Target, a UPF0175 family protein from a Chloroflexia bacterium: MSTTITIEIDDDTAARLGDSPDAVTVAAKEAMVLELYRRHVISDWRASRLLGLDVGAFLHLASARGIPVIDLTPDEWARELETINRLWPS

Starting design, a 79-residue minibinder with three helices: EANFFKRIVRVGEQSDPEEFLKFLESEYEFAENTAEYYAKQVIENGDEEAEAKYKIVEEFLDIAEDRIDDLKKKIEEEQ

The predicted pose of the binder on its target:
């Protein structure tokens, strides 16, 4: 099941999104999925499926758009550091 | 929870050394872009939370660089 929405944007904005109506639609969907990912509403796995990409390709896209793909709190990072020598010895 | 490094190690266990190196180099690139993102938030907005996250990503970059160098050396020794 899917939902279609119709939005109006001015010509200048549309031109910045793409060279054709189809390209504008693709760019808009991509921007929407990336924003949901940035906001932590959806996972990288879910975002990749929505865009028809494998997870690696999605992470590359997100990274190229300046979206942080590493987002840990200090407490989470401290716990990661506690395990690194055990899990990944140098 | 310590899931970040577990994910990386699992990829290494499922990959030969050259595949794992390519994966790590990709993760390093992602971290560089992430550091740039947080650095901009600090500069443009004075964002203290972004500063803490920037430092975390920089620490990851140092760790990943050391592990990448070790892996490159191991691959070269096996050639």
């Amino acid at each position: 099941m899917s939902t279609t929405i119709t939005i109006e944007i001015d010509d200048d904005t549309a031109a910045r999104l793409g060279d054709s109506p189809d390209a504008v639609t693709v760019a808009a969907k991509e921007a929407m999925v990336l924003e949901l990912y940035r906001r932590h509403v959806i996972s990288d796995w879910r975002a990749s499926r929505l865009l028809g990409l494998d997870v690696g390709a999605f992470l590359h896209l997100a990274s190229a758009r300046g979206i942080p793909v590493i987002d840990l709190t200090p407490d989470e990072w401290a716990r990661e550091l506690e395990t690194i020598n055990r899990l990944w010895p140098s | 929870e310590a899931n970040f490094f577990k994910r990386i190690v699992r990829v290494g266990e499922q990959s030969d050394p050259e595949e794992f190196l390519k994966f790590l180099e990709s993760e390093y690139e992602f971290a560089e872009n992430t550091a740039e993102y947080y650095a901009k938030q600090v500069i443009e907005n004075g964002d203290e939370e972004a500063e803490a996250k920037y430092k975390i990503v920089e620490e990851f970059l140092d760790i990943a660089e050391d592990r990448i160098d070790d892996l490159k050396k191991k691959i070269e020794e096996e050639q």

The site ran from a target helix bearing Leu59, His60 and Ser63, through a loop containing Pro68 to Leu72, to a helical stretch bearing Pro74, Trp77, Glu80, Ile84, Leu87 and Trp88. Binder helix 2 lay against the first of these helices and the loop, where its Thr34 and Tyr38 formed hydrogen bonds to the target backbone. Binder helices 1 and 3 met the loop and the tryptophan-bearing stretch, mostly through hydrophobic side chains.

All structures and outcomes described here were computed rather than measured. Each trial applied one or more swaps to the best design so far and was compared with it.

## Trial 1: Ala52→Val

Ala52, in binder helix 3, had no consistent contact with the target. With Ala52→Val, the design performed on a par with the starting sequence in silico, and the swap was not kept. The valine reached target Pro74, but this small addition of nonpolar surface apparently counted for little.

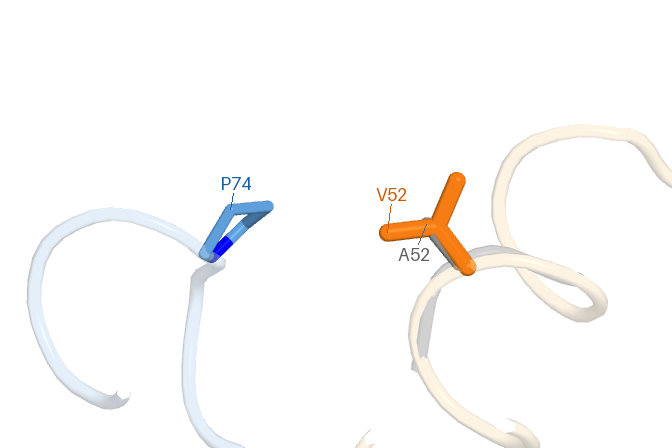
Binder swap Ala52→Val beside target Pro74, with the old side chain in gray, the new one in orange and the target residue in blue. In every panel, a dashed line is a polar contact in that particular model; the text follows the consensus of the predictions, so the two can differ.

## Trial 2: Phe30→Leu

Phe30→Leu replaced an aromatic ring in binder helix 2 that rested against target Leu59, His60 and Val69. The variant outperformed the starting design in silico by a wide margin and became the best design so far.

Leu30 stayed against target Leu59 and His60 but no longer reached Val69. Binder Ser26 gained a hydrogen bond to target His60 and binder Val9 met target Thr83, while binder Tyr38 lost its hydrogen bond to target Asp71. Leucine is smaller and more flexible than phenylalanine, so it may have let helix 2 settle better while still covering the hydrophobic patch.

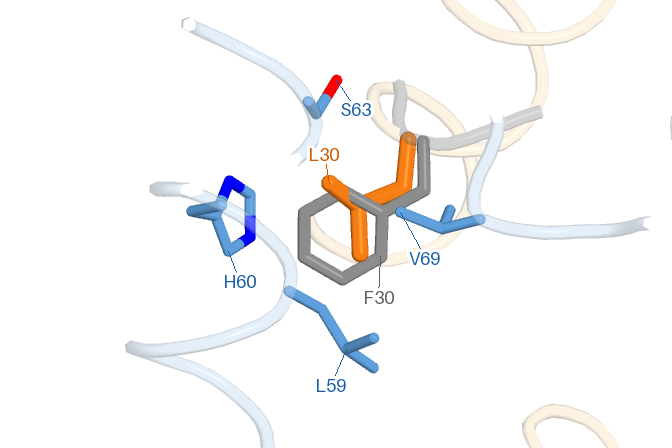
Binder swap Phe30→Leu among target Leu59, His60, Ser63 and Val69.

## Trial 3: Ala52→Val

Ala52→Val was repeated on the Leu30 design, in which binder Ala52 still lacked a regular partner. The result was level with the best design so far in silico, so alanine stayed. Valine again touched target Pro74, suggesting that this contact added little whichever residue occupied binder position 30.

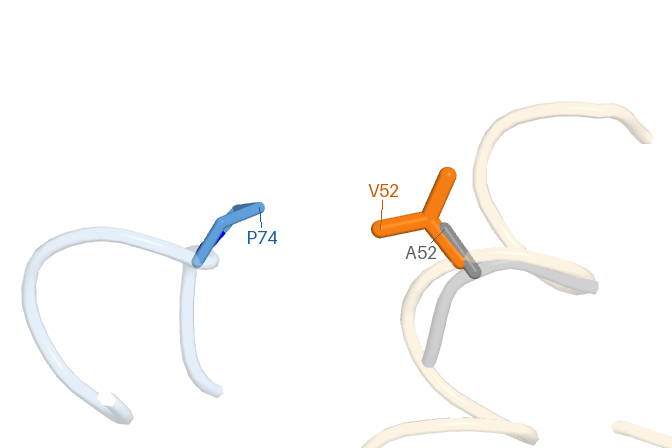
Binder swap Ala52→Val next to target Pro74.

## Trial 4: Asn33→Gln

Asn33→Gln lengthened an amide side chain in binder helix 2 that hydrogen-bonded to target Ser63. Performance in silico was essentially unchanged, and the swap was set aside. Glutamine made the same bond, and binder Leu30 picked up target Val69. The serine hydroxyl seemed accessible to an amide of either length.

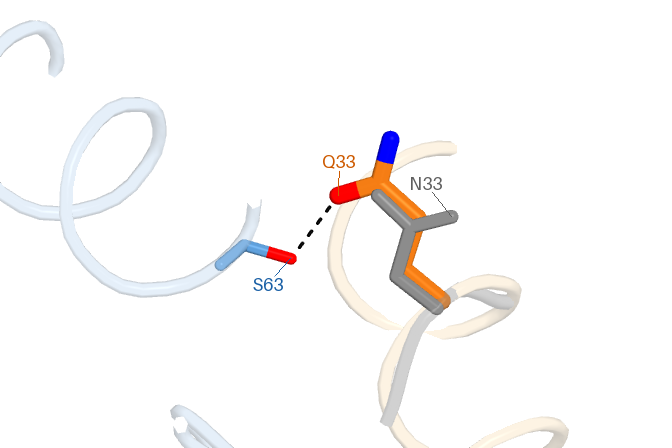
Binder swap Asn33→Gln with target Ser63.

## Trial 5: Glu1→His

Glu1→His altered the binder's N-terminal residue, which only grazed target Ser43. The variant roughly matched the best design so far in silico and was not adopted. His1 lay against target Tyr37, His40 and Asp71 and hydrogen-bonded to His40, while binder Val9 parted from target Thr83. Chain ends are often mobile, which may be why the added contacts brought no benefit.

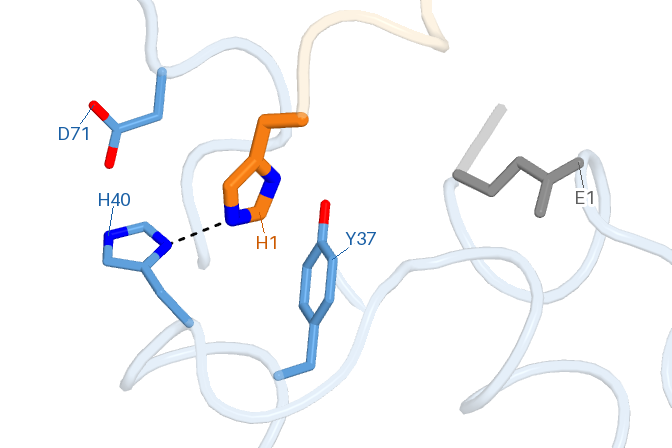
Binder swap Glu1→His near target Tyr37, His40 and Asp71, with the old binder superimposed on the new pose.

## Trial 6: Lys6→Arg + Tyr38→His + Arg67→Lys

Each binder helix received a swap. Lys6 had brushed target Glu80, Tyr38 had rested on target Pro68 and bonded to the Ile70 backbone, and Arg67 had lain against target Trp88. The combination neither outperformed nor underperformed the best design so far in silico, and it was dropped.

His38 and Lys67 reproduced their predecessors' contacts, and Arg6 remained peripheral. Binder Phe4 gained target Leu59, and binder Val9 traded target Thr83 for Trp88. Binder Leu24 and Phe60 lost target Trp88 and Trp77, respectively. The replacements probably conserved enough of the original chemistry to fill the same roles.

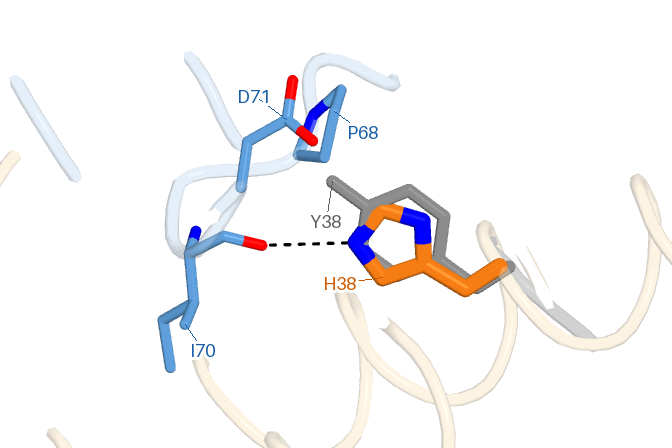
Binder swap Tyr38→His beside target Pro68, Ile70 and Asp71.

## Trial 7: Asn3→Asp + Tyr37→Arg + Ala64→Leu

Binder Asn3, in the N-terminal loop, had slight contact with target Asp44. Binder Tyr37 in helix 2 covered target Pro68, and Ala64 in helix 3 had no stable target partner. Together the swaps underperformed the best design so far in silico and were discarded.

Arg37 left target Pro68 to touch Gly66 and hydrogen-bond with Ser63, and Leu64 stayed off the interface. The backbone of binder residues 3 to 5 bonded to target Glu80, while binder Phe5 lost target Ile70 and Leu72 and gained Trp88. New polar bonds may have been poor compensation for lost nonpolar cover on the target loop, although no swap was tested alone.

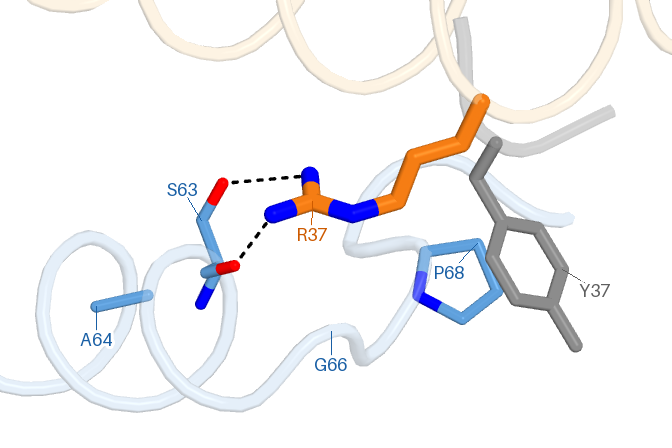
Binder swap Tyr37→Arg with target Ser63, Ala64, Gly66 and Pro68.

## Trial 8: Glu58→Asp

Glu58→Asp shortened an acidic side chain in binder helix 3 that did not regularly meet the target. In silico the variant was comparable to the best design so far, which was retained. Asp58 also lay clear of the target, the likely reason for the neutral result. Binder Val9 lost target Thr83 at no evident cost.

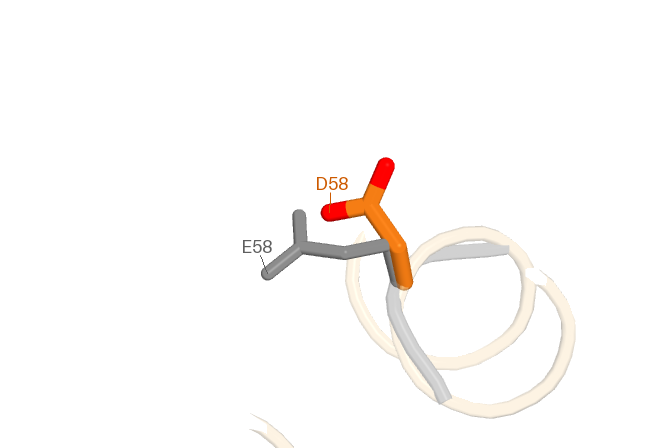
Binder swap Glu58→Asp, with no target residue near enough to be drawn.

## Trial 9: Arg7→Gln + Leu30→Phe + Lys53→Arg

Binder Arg7 in helix 1 had leaned on target Val55, binder Leu30 had covered target Leu59 and His60, and binder Lys53 in helix 3 had formed a salt bridge with target Asp71. This set underperformed the best design so far severely in silico and was not kept.

The binder could not be placed reliably on the target, so no new contacts could be assigned. Reversing the favorable swap at position 30 plausibly contributed. However, the starting design had formed an interface with Phe30, so the other swaps may have shared responsibility.

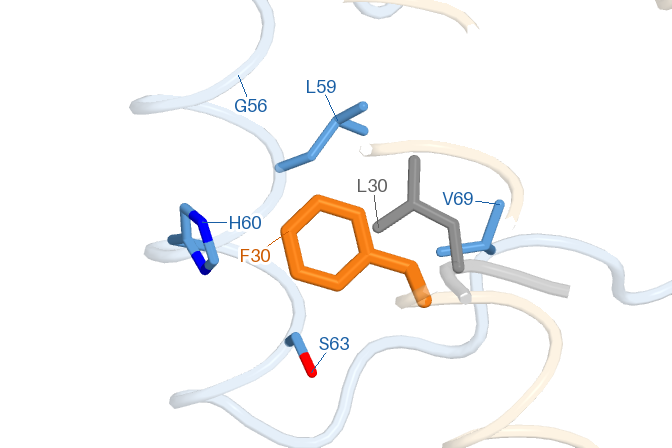
Binder swap Leu30→Phe with target Gly56, Leu59, His60, Ser63 and Val69.

## Trial 10: Lys53→His

Lys53→His replaced the binder lysine that lay against target Asp71 and paired with its charge. The design underperformed the best design so far in silico, and lysine was retained. His53 touched target Asp71 and Leu72 and hydrogen-bonded to the Leu72 backbone, but the salt bridge was gone, as was the contact between binder Val9 and target Thr83. Histidine is shorter and mostly uncharged at neutral pH, which probably made it a poorer partner for the aspartate.

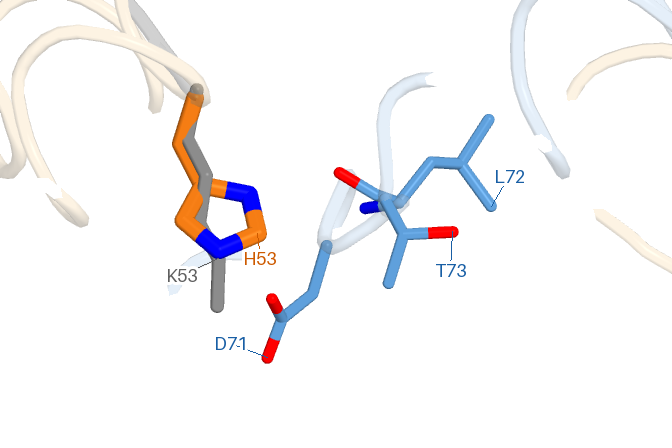
Binder swap Lys53→His beside target Asp71, Leu72 and Thr73.

## Trial 11: Arg7→Tyr + Ser26→Asn + Glu27→Ser

Binder Arg7 had contacted target Val55. In binder helix 2, Ser26 had hydrogen-bonded to target His60, which Glu27 also skimmed. In silico the variant underperformed the best design so far, and none of its swaps went forward.

Tyr7 kept the Val55 contact, but Asn26 only brushed His60 and Ser27 had no lasting partner. Binder Phe4 gained target Leu59, and binder Tyr38 regained its bond to target Asp71. Reduced engagement of His60 was a plausible cause, though the effects of the three swaps could not be separated.

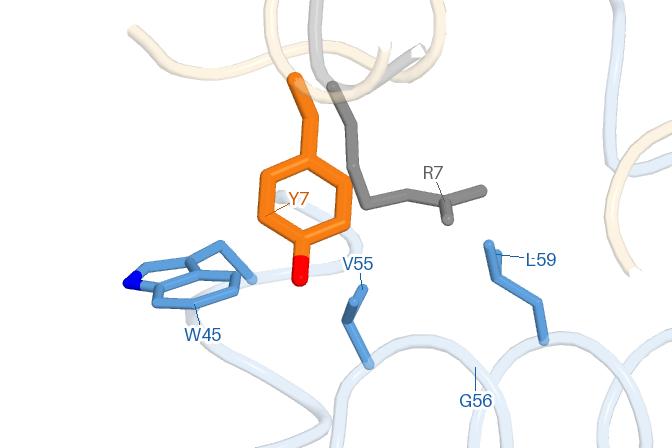
Binder swap Arg7→Tyr near target Trp45, Val55, Gly56 and Leu59.

## Trial 12: Thr34→Arg

Thr34, in binder helix 2, sat against target Pro68 and Ile70 and hydrogen-bonded to the Val69 backbone. Thr34→Arg underperformed the best design so far in silico by a large margin and was rejected.

Arg34 formed a salt bridge with target Asp44 and touched Leu59 and Ile70, but the backbone bond disappeared and the binder shifted position. Binder Phe5 lost target Ile70 and Leu72, binder Arg7 lost target Val55, and the binder's N-terminal residues took up target Glu80 and Leu72. Arginine was probably too long for a position so close to the target loop, even with a charge partner available.

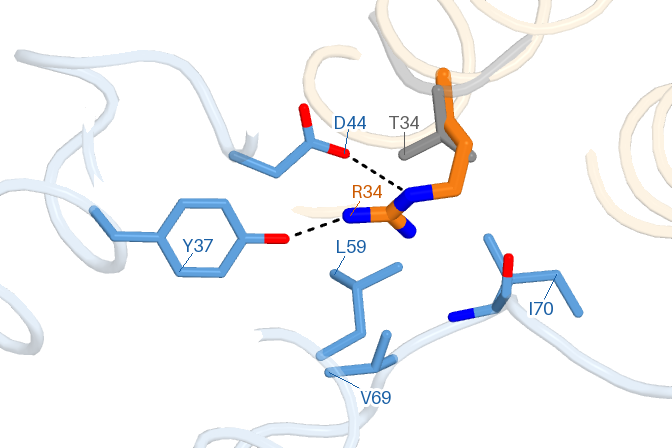
Binder swap Thr34→Arg among target Tyr37, Asp44, Leu59, Val69 and Ile70, with the old binder superimposed on the new pose.

## Trial 13: Phe5→Trp + Glu29→Lys + Glu59→Gln

Binder Phe5 in helix 1 had nestled among target Ile70, Leu72, Trp77, Glu80 and Ile84. Binder Glu29 in helix 2 had grazed target His60, and binder Glu59 in helix 3 had lain against target Trp77 and hydrogen-bonded to it. The outcome in silico was about even with the best design so far, and the swaps were not kept.

Gln59 preserved the Trp77 interactions, suggesting that they needed no negative charge, and Lys29 had no regular contact. Trp5 held only target Glu80 and Ile84, while binder Phe4 took up Leu72 and Glu80. This redistribution may have offset the losses, which included the bond from binder Tyr38 to the target Ile70 backbone.

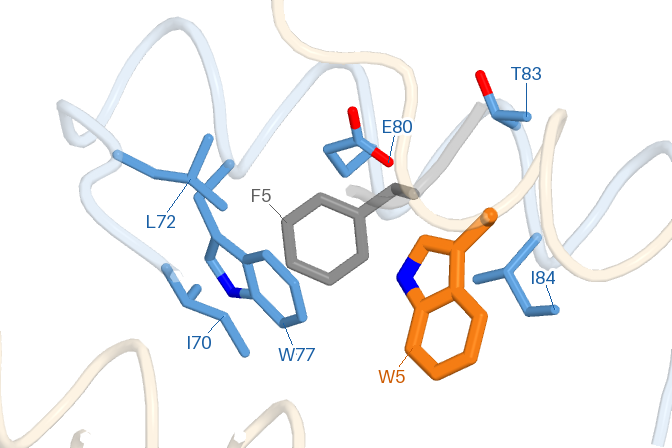
Binder swap Phe5→Trp with target Ile70, Leu72, Trp77, Glu80, Thr83 and Ile84.

## Trial 14: Val9→Ser

Val9→Ser put a small polar residue in binder helix 1, where valine had contacted target Thr83 and Leu87. It underperformed the best design so far in silico and was dropped. Ser9 scarcely reached Leu87. Elsewhere, binder Arg7 lost target Val55 and binder Leu30 gained target Val69. Because the Thr83 contact had vanished harmlessly in other trials, reduced hydrophobic packing against Leu87 was the likelier cause.

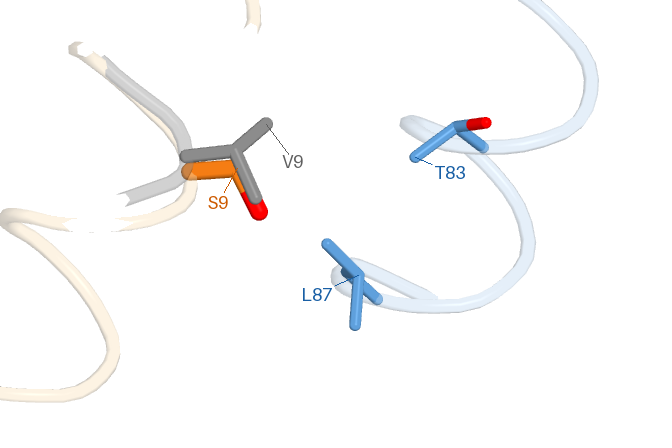
Binder swap Val9→Ser opposite target Thr83 and Leu87.

## Trial 15: Thr34→Ser

Thr34→Ser removed a methyl group from the binder residue that touched target Pro68 and Ile70 and bonded to the Val69 backbone. The variant kept pace with the best design so far in silico but did not replace it.

Ser34 stayed on target Pro68 and hydrogen-bonded to the backbone of Val69 and Ile70, while binder Glu27 gained a bond to target His60. Taken with the arginine result, this suggested that position 34 suited a small hydroxyl-bearing residue, with or without the methyl.

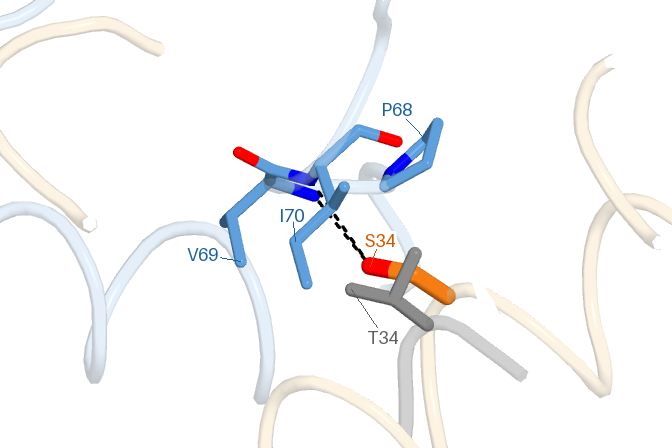
Binder swap Thr34→Ser beside target Pro68, Val69 and Ile70.

## Trial 16: Val9→His

Val9→His introduced a polar ring where the binder valine met target Thr83 and Leu87. In silico this design underperformed the best design so far, so valine remained. His9 still contacted Leu87 but not Thr83. Binder Phe5 lost target Ile70, and binder Leu30 gained target Val69. With both a smaller and a larger polar residue faring worse, the position appeared to prefer a compact aliphatic side chain.

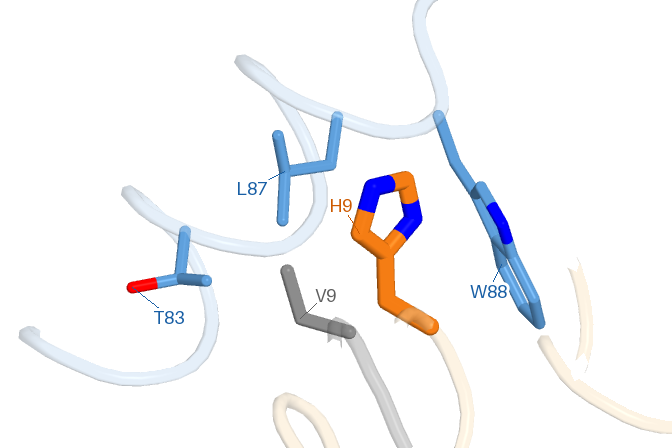
Binder swap Val9→His with target Thr83, Leu87 and Trp88.

## Trial 17: Tyr37→Leu

Tyr37→Leu exchanged the binder ring that covered target Pro68 for an aliphatic group. No appreciable difference from the best design so far emerged in silico, and the swap was left out. Leu37 contacted target Gly66, Ile67 and Pro68, while binder Val9 lost target Thr83. Nonpolar cover for the proline seemed sufficient, whether aromatic or not.

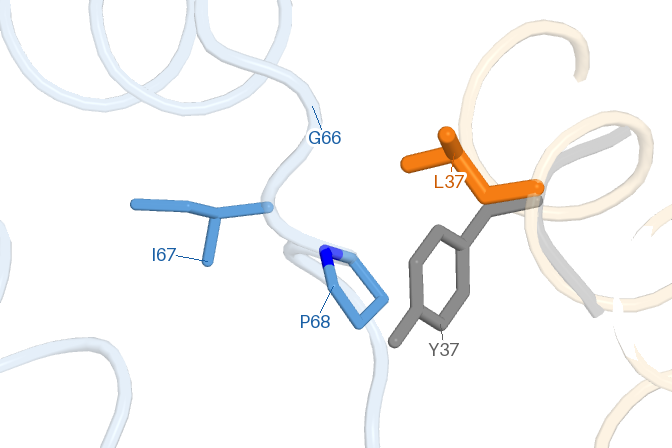
Binder swap Tyr37→Leu against target Gly66, Ile67 and Pro68.

## Trial 18: Lys6→Arg + Leu30→Tyr + Val57→Pro

Binder Lys6 had lightly touched target Glu80, binder Leu30 had rested on target Leu59 and His60, and binder Val57 in helix 3 had abutted target Ile70. The combination greatly underperformed the best design so far in silico and was discarded.

The binder moved on the target, and its Phe5 lost target Ile70 and Leu72. Arg6 touched target Leu87 and approached the like-charged Arg86, Tyr30 spread over target Leu59, His60, Ser63 and Val69, and Pro57 left Ile70. Proline may have distorted helix 3, an aromatic residue may again have fitted poorly at position 30, and the arginines may have repelled each other. The trial did not distinguish among these causes.

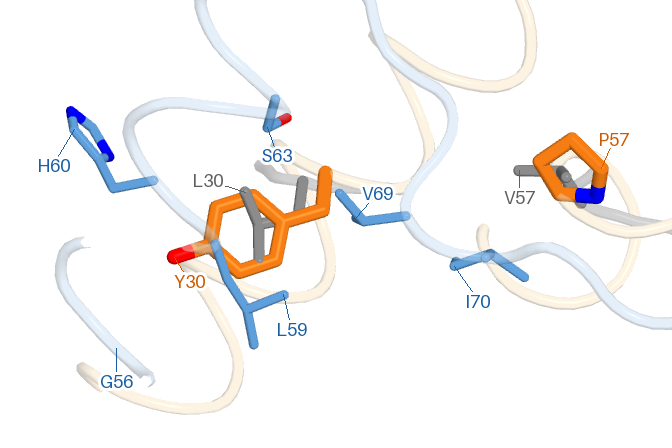
Binder swaps Leu30→Tyr + Val57→Pro with target Gly56, Leu59, His60, Ser63, Val69 and Ile70.

## Trial 19: Phe4→Lys + Lys6→Glu + Asp70→Glu

In binder helix 1, Phe4 had lain against target Ile70 and Lys6 had skimmed target Glu80. Binder Asp70 in helix 3 had no consistent target contact. The variant outperformed the best design so far in silico, and all three swaps were carried forward.

Lys4 only brushed target Asp44, Leu59, Val69 and Ile70, Glu6 grazed target Thr83, and Glu70 stayed off the interface. Binder Arg7 gained a salt bridge with target Asp44, binder Val9 traded target Thr83 for Trp88, and binder Tyr38 recovered its bond to target Asp71. Binder Phe5 lost target Ile70, and binder Lys53 kept its salt bridge to Asp71 without the accompanying packing. Helix 1 may have gained a better charge match to the target, particularly near Asp44, but no single swap could be credited.

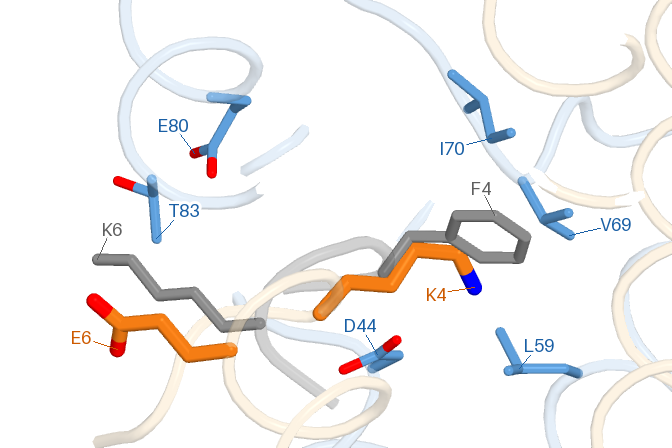
Binder swaps Phe4→Lys + Lys6→Glu with target Asp44, Leu59, Val69, Ile70, Glu80 and Thr83.

## Final design

The best design overall carried Phe4→Lys + Lys6→Glu + Phe30→Leu + Asp70→Glu. It far outperformed the starting design in silico, and its interface was predicted with confidence.

Final sequence: EANKFERIVRVGEQSDPEEFLKFLESEYELAENTAEYYAKQVIENGDEEAEAKYKIVEEFLDIAEDRIDELKKKIEEEQ

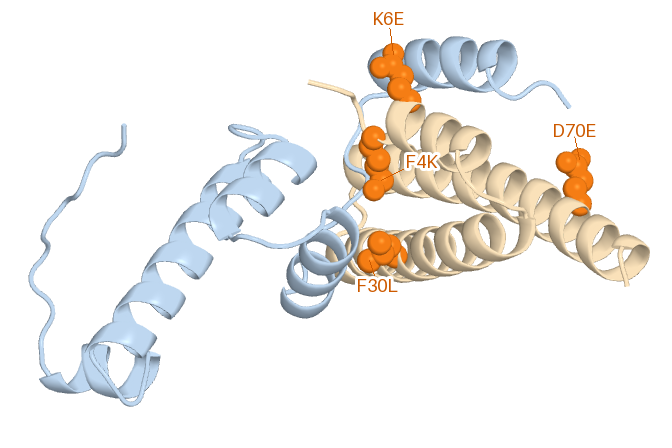
The whole final complex, with the target in pale blue, the binder in pale orange and the side chains that differ from the start as orange spheres.

## What the predictions favored

The modelled interface rested largely on hydrophobic packing. Binder Phe5, Ile56, Phe60 and Ile63 surrounded target Trp77, binder Val57 and Phe60 covered target Ile70, and binder Ile8, Val9, Phe20 and Leu24 met target Trp88. Most of these positions were never varied alone, so their importance was inferred from contacts.

Single swaps gave firmer guidance. The predictions favored leucine over phenylalanine at binder position 30, facing target Leu59 and His60, and valine over polar residues at position 9, facing target Leu87. Along the target loop, they favored threonine or serine at binder position 34 to bond with the backbone, and lysine at position 53 to pair with target Asp71. Tyrosine or leucine at binder position 37 served about equally well over target Pro68. Combined swaps gave more tentative support to binder Ser26 bonding with target His60, and to a helix 1 in which binder Arg7 paired with target Asp44.

The predictions disfavored a long charged side chain at binder position 34, polar residues at 9, an aromatic ring at 30, loss of the salt bridge at 53 and, less certainly, proline at 57. Extra contacts from binder positions 1 and 52 brought no predicted gain.